The target was a DUF2383 domain-containing protein from Sphingobacterium.

Target sequence: MENVDKKIDIVNQAVEINNDRIKGYEKAVEIAGESNLRELQALFRQYIDQSRQFIIELSPYLEQFGEEPTEETKFSGKIFRIWMDIKSAMSPSINQAILECCEKGEDEFKETYKKLLSECLDDYQDLIDLLQNQLAIAMEAHQHIKELRDL

Starting minibinder sequence: MSEEERARAERILRELAARLRDQYDGGADVDEALEALREAAKSESPLVRFAAEFTLDIAERDDPEEAVAIFLEYLEEFLEELDQ

This is the structural model for those sequences.
Amino acid sequence: MENVDKKIDIVNQAVEINNDRIKGYEKAVEIAGESNLRELQALFRQYIDQSRQFIIELSPYLEQFGEEPTEETKFSGKIFRIWMDIKSAMSPSINQAILECCEKGEDEFKETYKKLLSECLDDYQDLIDLLQNQLAIAMEAHQHIKELRDL
Amino acid sequence: MSEEERARAERILRELAARLRDQYDGGADVDEALEALREAAKSESPLVRFAAEFTLDIAERDDPEEAVAIFLEYLEEFLEELDQ
């Protein structure tokens, strides 16, 4: 019973941080659109689709217990997105401000997934494999964002 | 946004950060921080009003101490970035 609740909790936290990643990139698309940065918009939409796919892959771990993926986002994520708007409005380089925010968001995603992996029990191997694969994909996105930021 | 509007927003945000930090370090009741945010929500700066109003909405529905703490951390980070 406690083992099942822990697994559900881990999966819901993974869904939650993916909801935050989606909302963060949706905000980034909006800001980039105001500055006509179409190539960045396309990239950000690709990463939105990544996280939507991650949630689809996580859903079976909830559905087998009659649960549905949460639509919630982290409390801190909601406040972070306020600051995405403010930083962009105040920045001399909107491009740079957006990419810095996206990099911070990807760092939080990475740290959250590492935390969740550390909480997995030994008999969660299928879930561990899934989370490790999703993390590896997100880390490639994180690296690409860092490269664009540093140009 | 004009350079004058940006400078005004920055000045107000720096004053708010200093006030919130002093309250937090001094162990003030969170109600003092909420009052500071309510004053900021009446600011002449639309950007400051937006930030304060949204943060107050979050604080009033959930954990006000956490909302204020997170807002202050992001505000201070932003101001530090402006100094670079």

All structures and outcomes described here were predicted by computation, and none was tested experimentally.

## Candidate 1: R6I/A67M/Y74E/F78W

Binder R6 hydrogen-bonded to the backbone of target M90, and A67 touched target F75. Binder Y74 lay against target I79, F80 and W83, and F78 against W83, I86, K87 and M90. Given these four mutations, the variant was expected to bind far less well than the starting design, which remained the incumbent. No reliable complex emerged. Placing a charge on a hydrophobic patch through Y74E was one plausible cause, although it was not isolated.

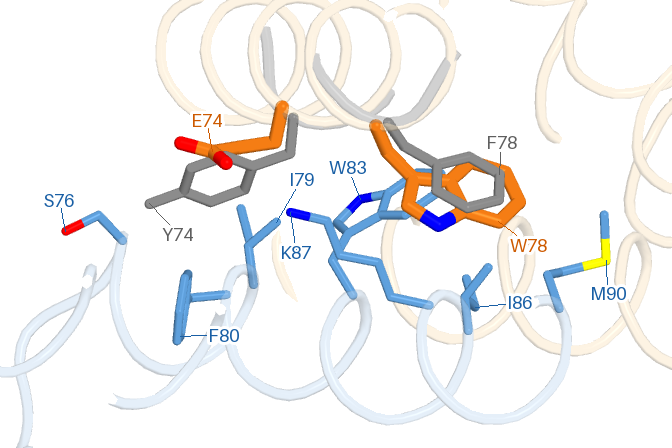
Binder F78W and Y74E, overlaid on the earlier pose near target I79, F80, W83 and M90, with old side chains gray, new ones orange and target residues blue. Each close-up shows one of several predicted models, with close polar atoms joined by dashes; the text follows the consensus of the predictions, so the two can differ.

## Candidate 2: F78R

Binder F78, in helix 4, contacted target W83, I86, K87 and M90. With arginine there, predicted affinity declined sharply. The binder could not be placed with confidence, probably because a positive charge suited neither the hydrophobic surface nor the neighboring target K87.

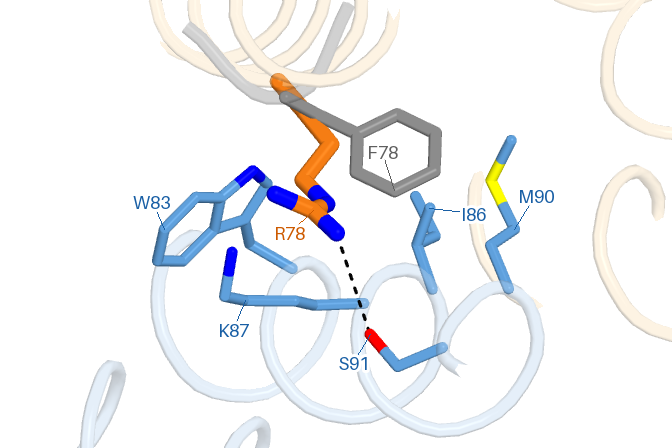
Binder F78R with target W83, I86, K87 and M90.

## Candidate 3: L13V/L75F

Binder L13 grazed target W83 from helix 1, and L75 rested against it from helix 4. Relative to the incumbent, the double mutant was predicted to be far worse. Its binding mode was uncertain. Both replacements were hydrophobic, which suggested that size and shape mattered around W83 or within the binder's own core.

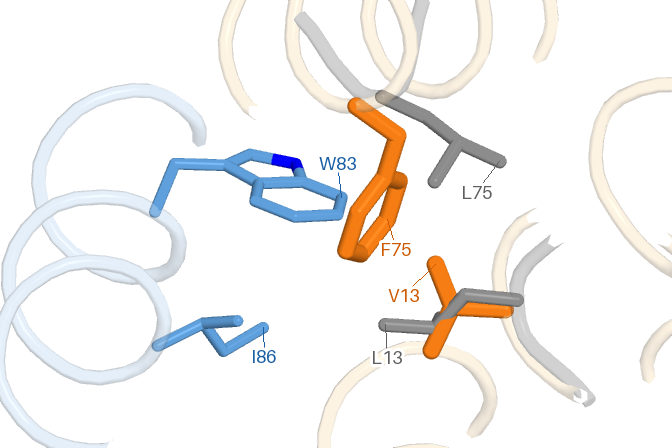
Binder L75F and L13V, overlaid on the earlier pose near target W83 and I86.

## Candidate 4: E10K/A51Q/E77Y/F78W

Binder E10 lightly touched target M90, A51 contacted I86, E77 formed a salt bridge with K104, and F78 covered the patch around W83. The computed effect on affinity was strongly detrimental. No dependable pose was found. Tyrosine could not keep the salt bridge, and the larger residues at 51 and 78 may have crowded the interface, but their contributions could not be separated.

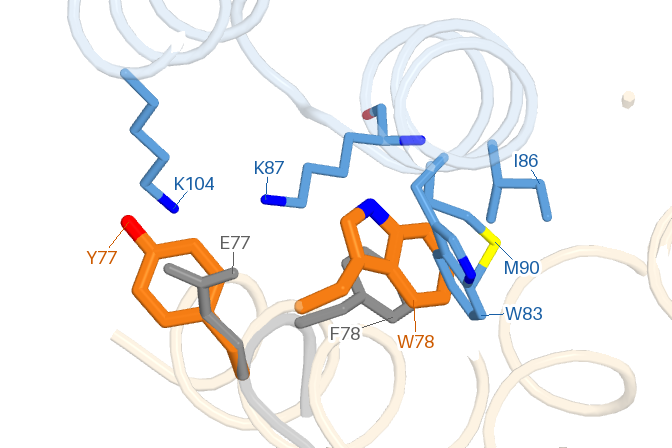
Binder F78W and E77Y, overlaid on the earlier pose near target W83, K87, M90 and K104.

## Candidate 5: F50K

Binder F50, in helix 3, lay against target I82 and D85. Given F50K, the variant was expected to surpass the incumbent in binding, and it became the new incumbent. K50 made no persistent target contact in this model, so the contacts did not explain the gain. Lysine may simply have suited the vicinity of the acidic D85 better than an aromatic ring did.

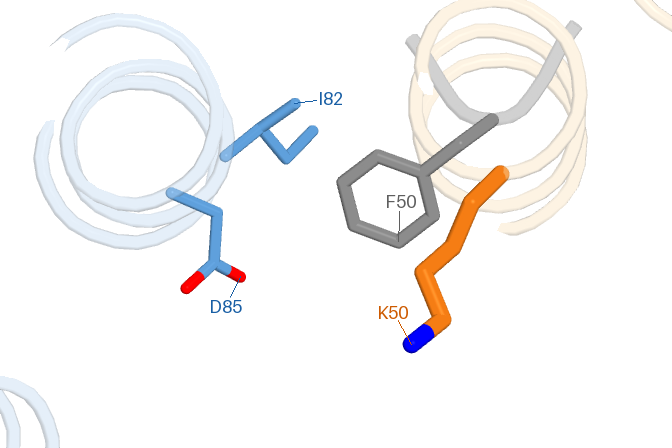
Binder F50K with target I82 and D85.

## Candidate 6: E77D/E81R

Binder E77 formed a salt bridge with target K104, and E81 with both K87 and K104. For this variant, modelled affinity fell steeply. D77 paired with target K87 and R81 with target E100, while binder M1 gained a contact with A89. Neither mutated residue still paired with K104, suggesting that the new salt bridges were a poor substitute for the original arrangement.

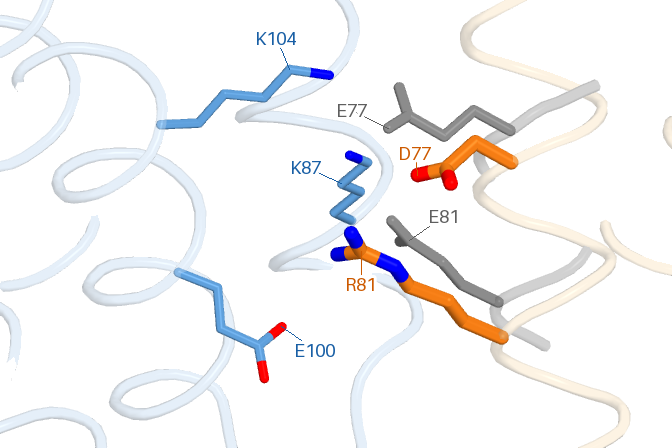
Binder E81R and E77D with target K87, E100 and K104.

## Candidate 7: A67K

Binder A67, near the start of helix 4, touched target F75. The lysine variant was predicted to be much worse than the incumbent. K67 still reached F75, but the binder lost contacts from D62 to F75, A51 to I86 and L47 to M90. Other contacts appeared, and binder K50 came close to the like-charged target K27. The long, charged side chain probably fitted poorly and shifted the binder.

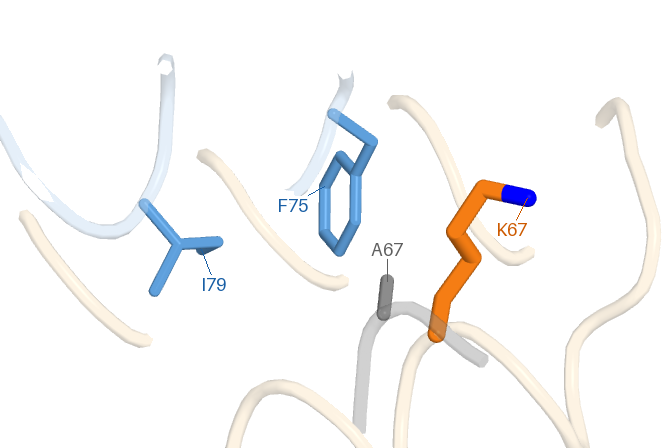
Binder A67K with target F75 and I79.

## Candidate 8: F54E/F78Q

Binder F54 rested on target I82, and F78 on W83, I86, K87 and M90. The predicted effect on affinity was beneficial, and both mutations were carried forward. E54 kept the I82 contact despite lying near the like-charged target D85, whereas Q78 retained only K87. Binder I58 gained target I79 and E10 gained M90, but A9 lost M90, and F71 and L75 lost W83. These contacts offered no clear explanation, and the gain in this pair could not be assigned to either mutation.

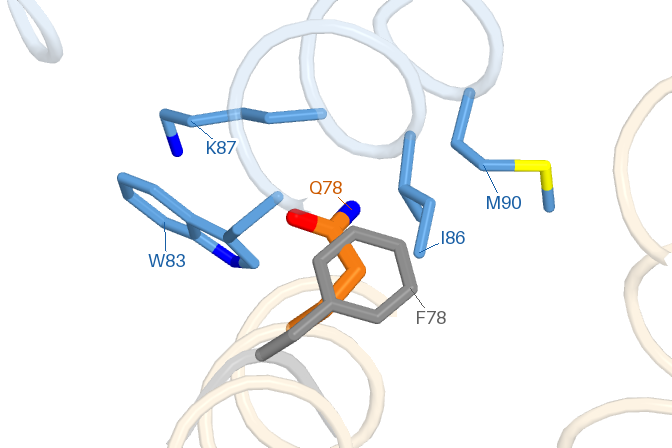
Binder F78Q with target W83, I86, K87 and M90.

## Candidate 9: E35A/L47A/I70N/Q78F

Binder E35 had no stable target contact. L47 touched target A89 and M90, I70 touched F75, S76 and I79, and Q78 touched K87. Given these mutations, the variant was expected to bind better than the incumbent, which it replaced.

A35 still made no lasting contact, A47 only brushed target I86 and A89, and N70 kept S76 and I79. The restored F78 contacted W83, K87 and M90. Binder M1 and A9 also gained M90, and L13 gained W83. Fuller coverage of this hydrophobic patch was a likely benefit, although no single mutation could be credited.

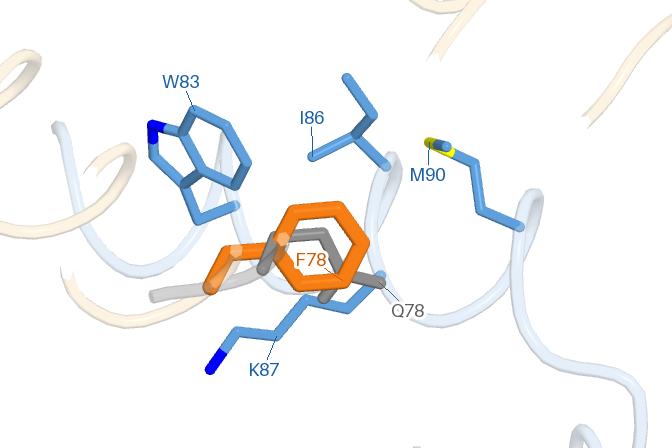
Binder Q78F with target W83, I86, K87 and M90.

## Candidate 10: E54F

Binder E54 contacted target I82 and lay near the acidic D85. With the original phenylalanine restored, predicted affinity dropped substantially. F54 kept the I82 contact, but binder L13 lost target W83 and I86, and D63 lost F75. This single reversion favored glutamate in the current background, despite the nearby like charge. The bulky ring may have prevented the rest of the interface from seating closely.

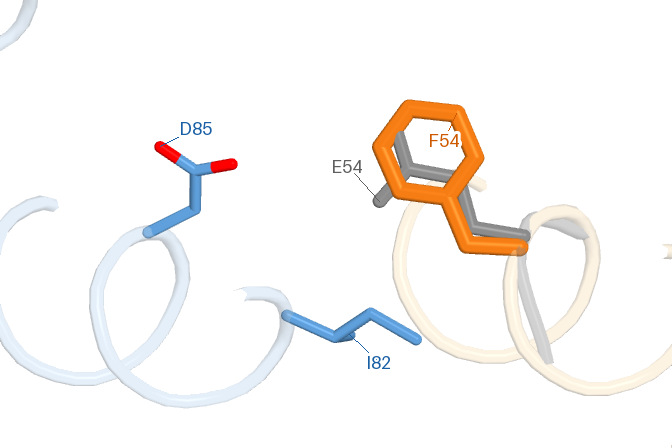
Binder E54F with target I82 and D85.

## Candidate 11: L13M/D63Y

Binder L13 contacted target W83, I86 and M90, and the loop residue D63 touched F75. Against the incumbent, this pair was computed to be far worse. M13 kept W83 and M90 but lost I86. Y63 still touched F75, whereas neighboring binder D62 no longer did. Either a poorer fit of unbranched methionine or a disturbed loop could have been responsible.

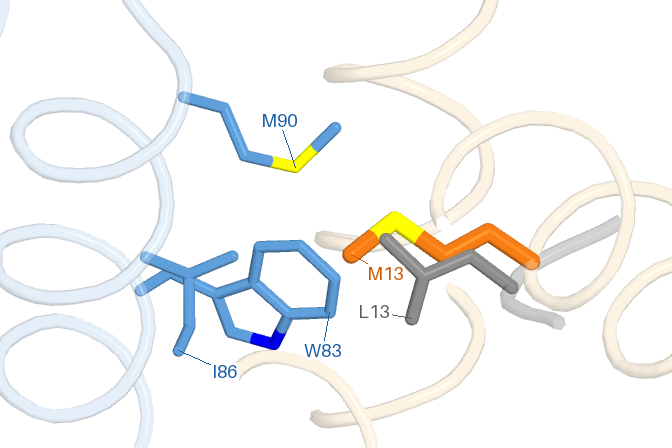
Binder L13M with target W83, I86 and M90.

## Candidate 12: E10S/E54D/F71M/L75V

Binder E10 grazed target M90, E54 contacted I82, and both F71 and L75 lay against W83. The expected effect on affinity was strongly unfavorable. Each replacement kept its predecessor's packing partner, and binder A51 gained W83. However, binder F78 lost W83, and the salt bridges from K50 to target D85 and from E81 to target K104 disappeared. The smaller side chains may together have altered how the helices sat on the target.

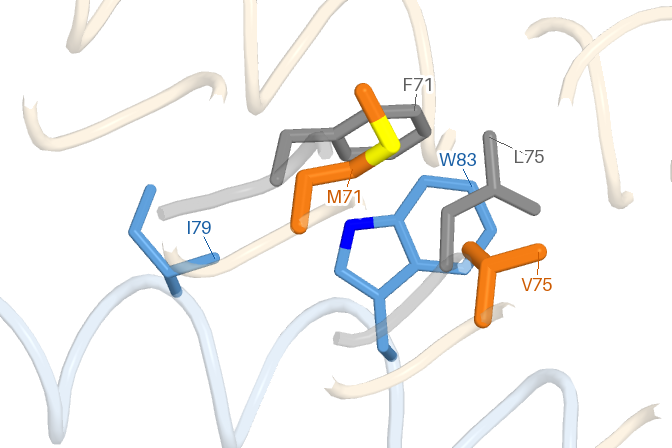
Binder F71M and L75V with target I79 and W83.

## Candidate 13: A47L/F78L

Binder A47 made only glancing contact with target I86 and A89, while F78 touched W83, K87 and M90. Given A47L/F78L, the variant was expected to fall far short of the incumbent in binding. L47 engaged I86, A89 and M90, and L78 kept W83 and M90 but lost K87. Binder M1 and A9 lost their contacts around M90. The larger residue at 47 may have displaced helix 1, although the change at 78 could also have contributed.

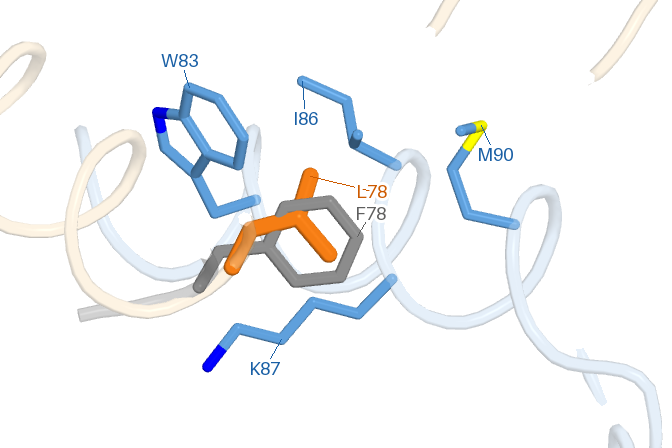
Binder F78L with target W83, I86, K87 and M90.

## Candidate 14: A9E/L13E

In binder helix 1, A9 touched target M90, and L13 touched W83, I86 and M90. For the double glutamate variant, predicted affinity declined severely. The complex could not be modelled reliably. Burying carboxylates against these nonpolar side chains would cost them their hydration, which probably accounted for the result.

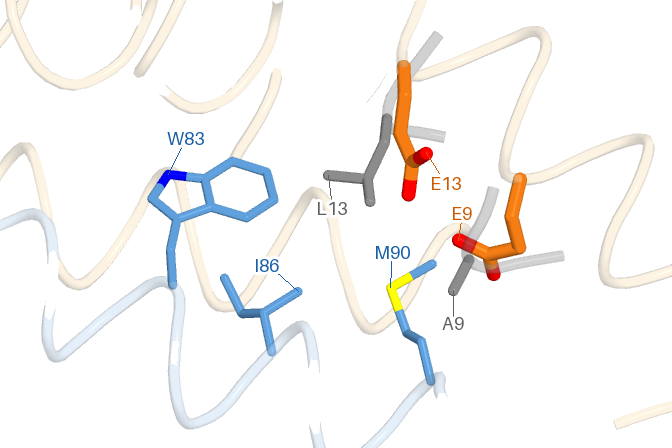
Binder L13E and A9E with target W83, I86 and M90.

## Candidate 15: A9L/I58F/N70Y/F78Q

Binder A9 contacted target M90, and I58 contacted F75, K78 and I79. Binder N70 touched S76 and I79, and F78 touched W83, K87 and M90. The variant was predicted to be much worse than the incumbent.

L9 kept M90, but F58 retained only F75, Y70 exchanged I79 for F75, and Q78 retained only W83. Binder L13 also lost I86 and M90. Because F78Q had been part of a predicted gain in candidate 8, its effect may have depended on context, or the larger residues at 9, 58 and 70 may have caused the decline.

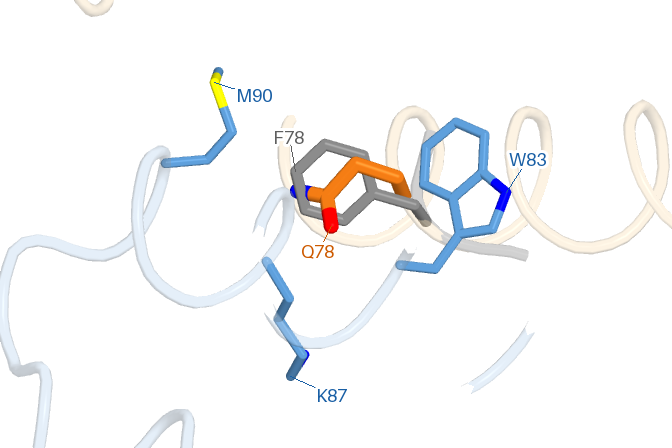
Binder F78Q with target W83, K87 and M90.

## Candidate 16: E10D/L75R

Binder E10 lay at the fringe of target M90, and L75 contacted W83. The modelled effect on affinity was highly detrimental. No well-defined binding mode remained. Introducing a charge into the hydrophobic cluster around W83 seemed a likelier cause than shortening a peripheral acid, but neither mutation was tested alone.

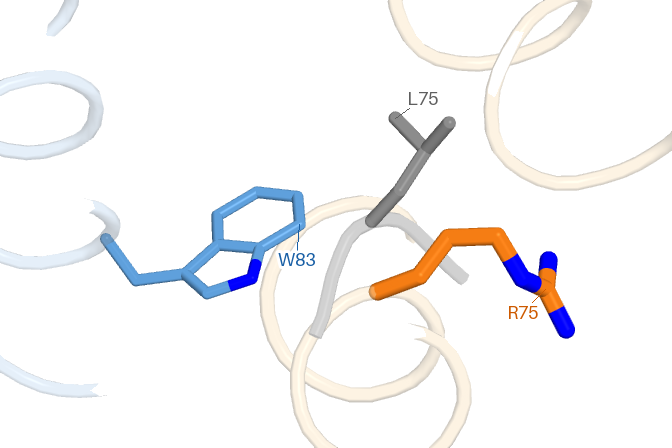
Binder L75R with target W83.

## Candidate 17: A67G

Binder A67 rested against target F75. Given A67G, the variant was expected to roughly equal the incumbent in binding, and the mutation was not carried forward. G67 only skimmed F75, while binder A47 gained contact with I86 and E81 approached the like-charged target E100. Together with A67K, this suggested that the position needed a small residue more than it needed the methyl contact.

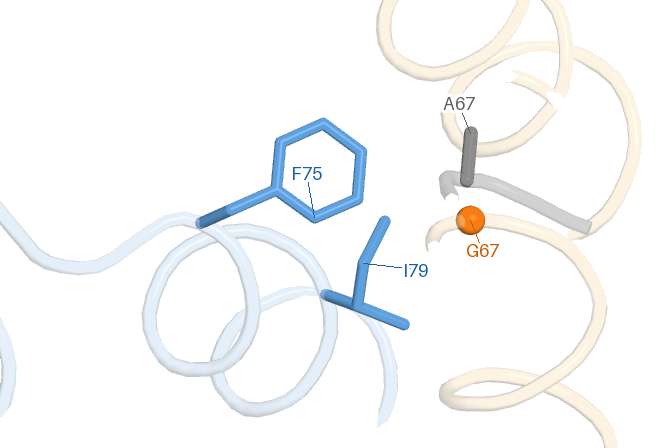
Binder A67G with target F75 and I79.

## Candidate 18: E66W

Binder E66, in helix 4, contacted target F75. With tryptophan there, computed affinity fell markedly. W66 touched the same residue and no other contacts changed, so the contacts left the decline unexplained. Offering F75 an aromatic partner was evidently not enough.

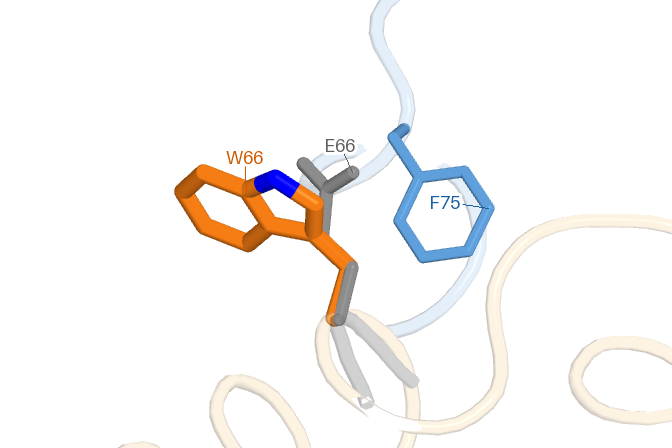
Binder E66W with target F75.

## Candidate 19: M1W/V48Y

Binder M1 contacted target A89 and M90, and V48, in helix 3, lightly touched I86. Compared with the incumbent, the variant was predicted to be far worse. It yielded no trustworthy pose. One or both of the large rings may have lacked room near target I86 and M90.

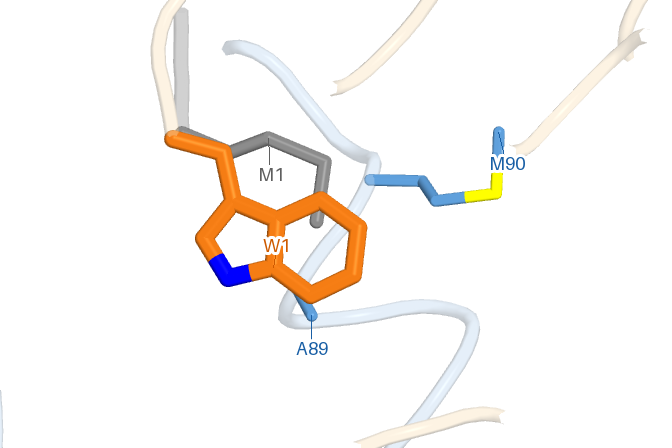
Binder M1W with target A89 and M90.

## Final design

Candidate 9 was the best design overall, differing from the start by E35A/L47A/F50K/F54E/I70N. It was predicted to bind far better than the starting design, with a confidently modelled interface.

Final sequence: MSEEERARAERILRELAARLRDQYDGGADVDEALAALREAAKSESPAVRKAAEETLDIAERDDPEEAVANFLEYLEEFLEELDQ

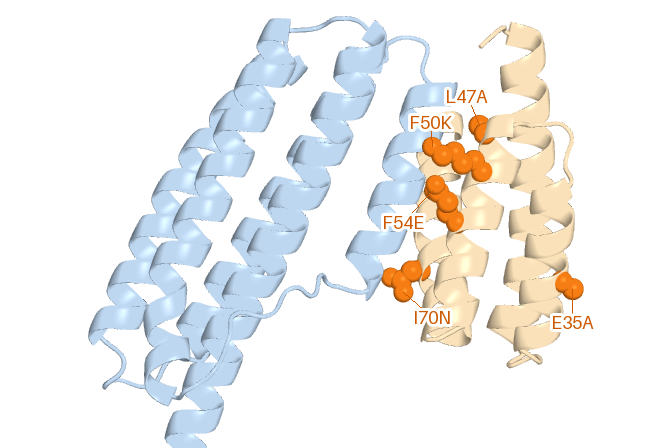
The final complex, with the target pale blue, the binder pale orange and the side chains that differ from the start as orange spheres.

The predictions favored close hydrophobic coverage of target I79, F80, W83, I86 and M90. The binder supplied this through leucines at 13 and 75 and aromatic rings at F71, Y74 and F78, although glutamine at 78 was tolerated in one background. Binder M1 and A9 flanked target M90, and R6 hydrogen-bonded to its backbone. Around target F75, S76 and I79, the favored arrangement comprised binder I58, N70, E66 and a small residue at 67, with Y74 hydrogen-bonded to the backbone of S76.

At the margins, the predictions favored charged side chains. Binder E77 paired with target K104, and E81 with K87 and K104. Near target I82 and D85, lysine at 50 and glutamate at 54 each outperformed phenylalanine, and K50 formed a salt bridge with D85 in the final model.

The predictions argued against arginine at 78, lysine at 67, tryptophan at 66 and disruption of the glutamate pair at 77 and 81. Less directly, because the mutations came in combination, they also disfavored charges at 9, 13, 74 and 75, and added bulk at 47, 48, 58 and 70.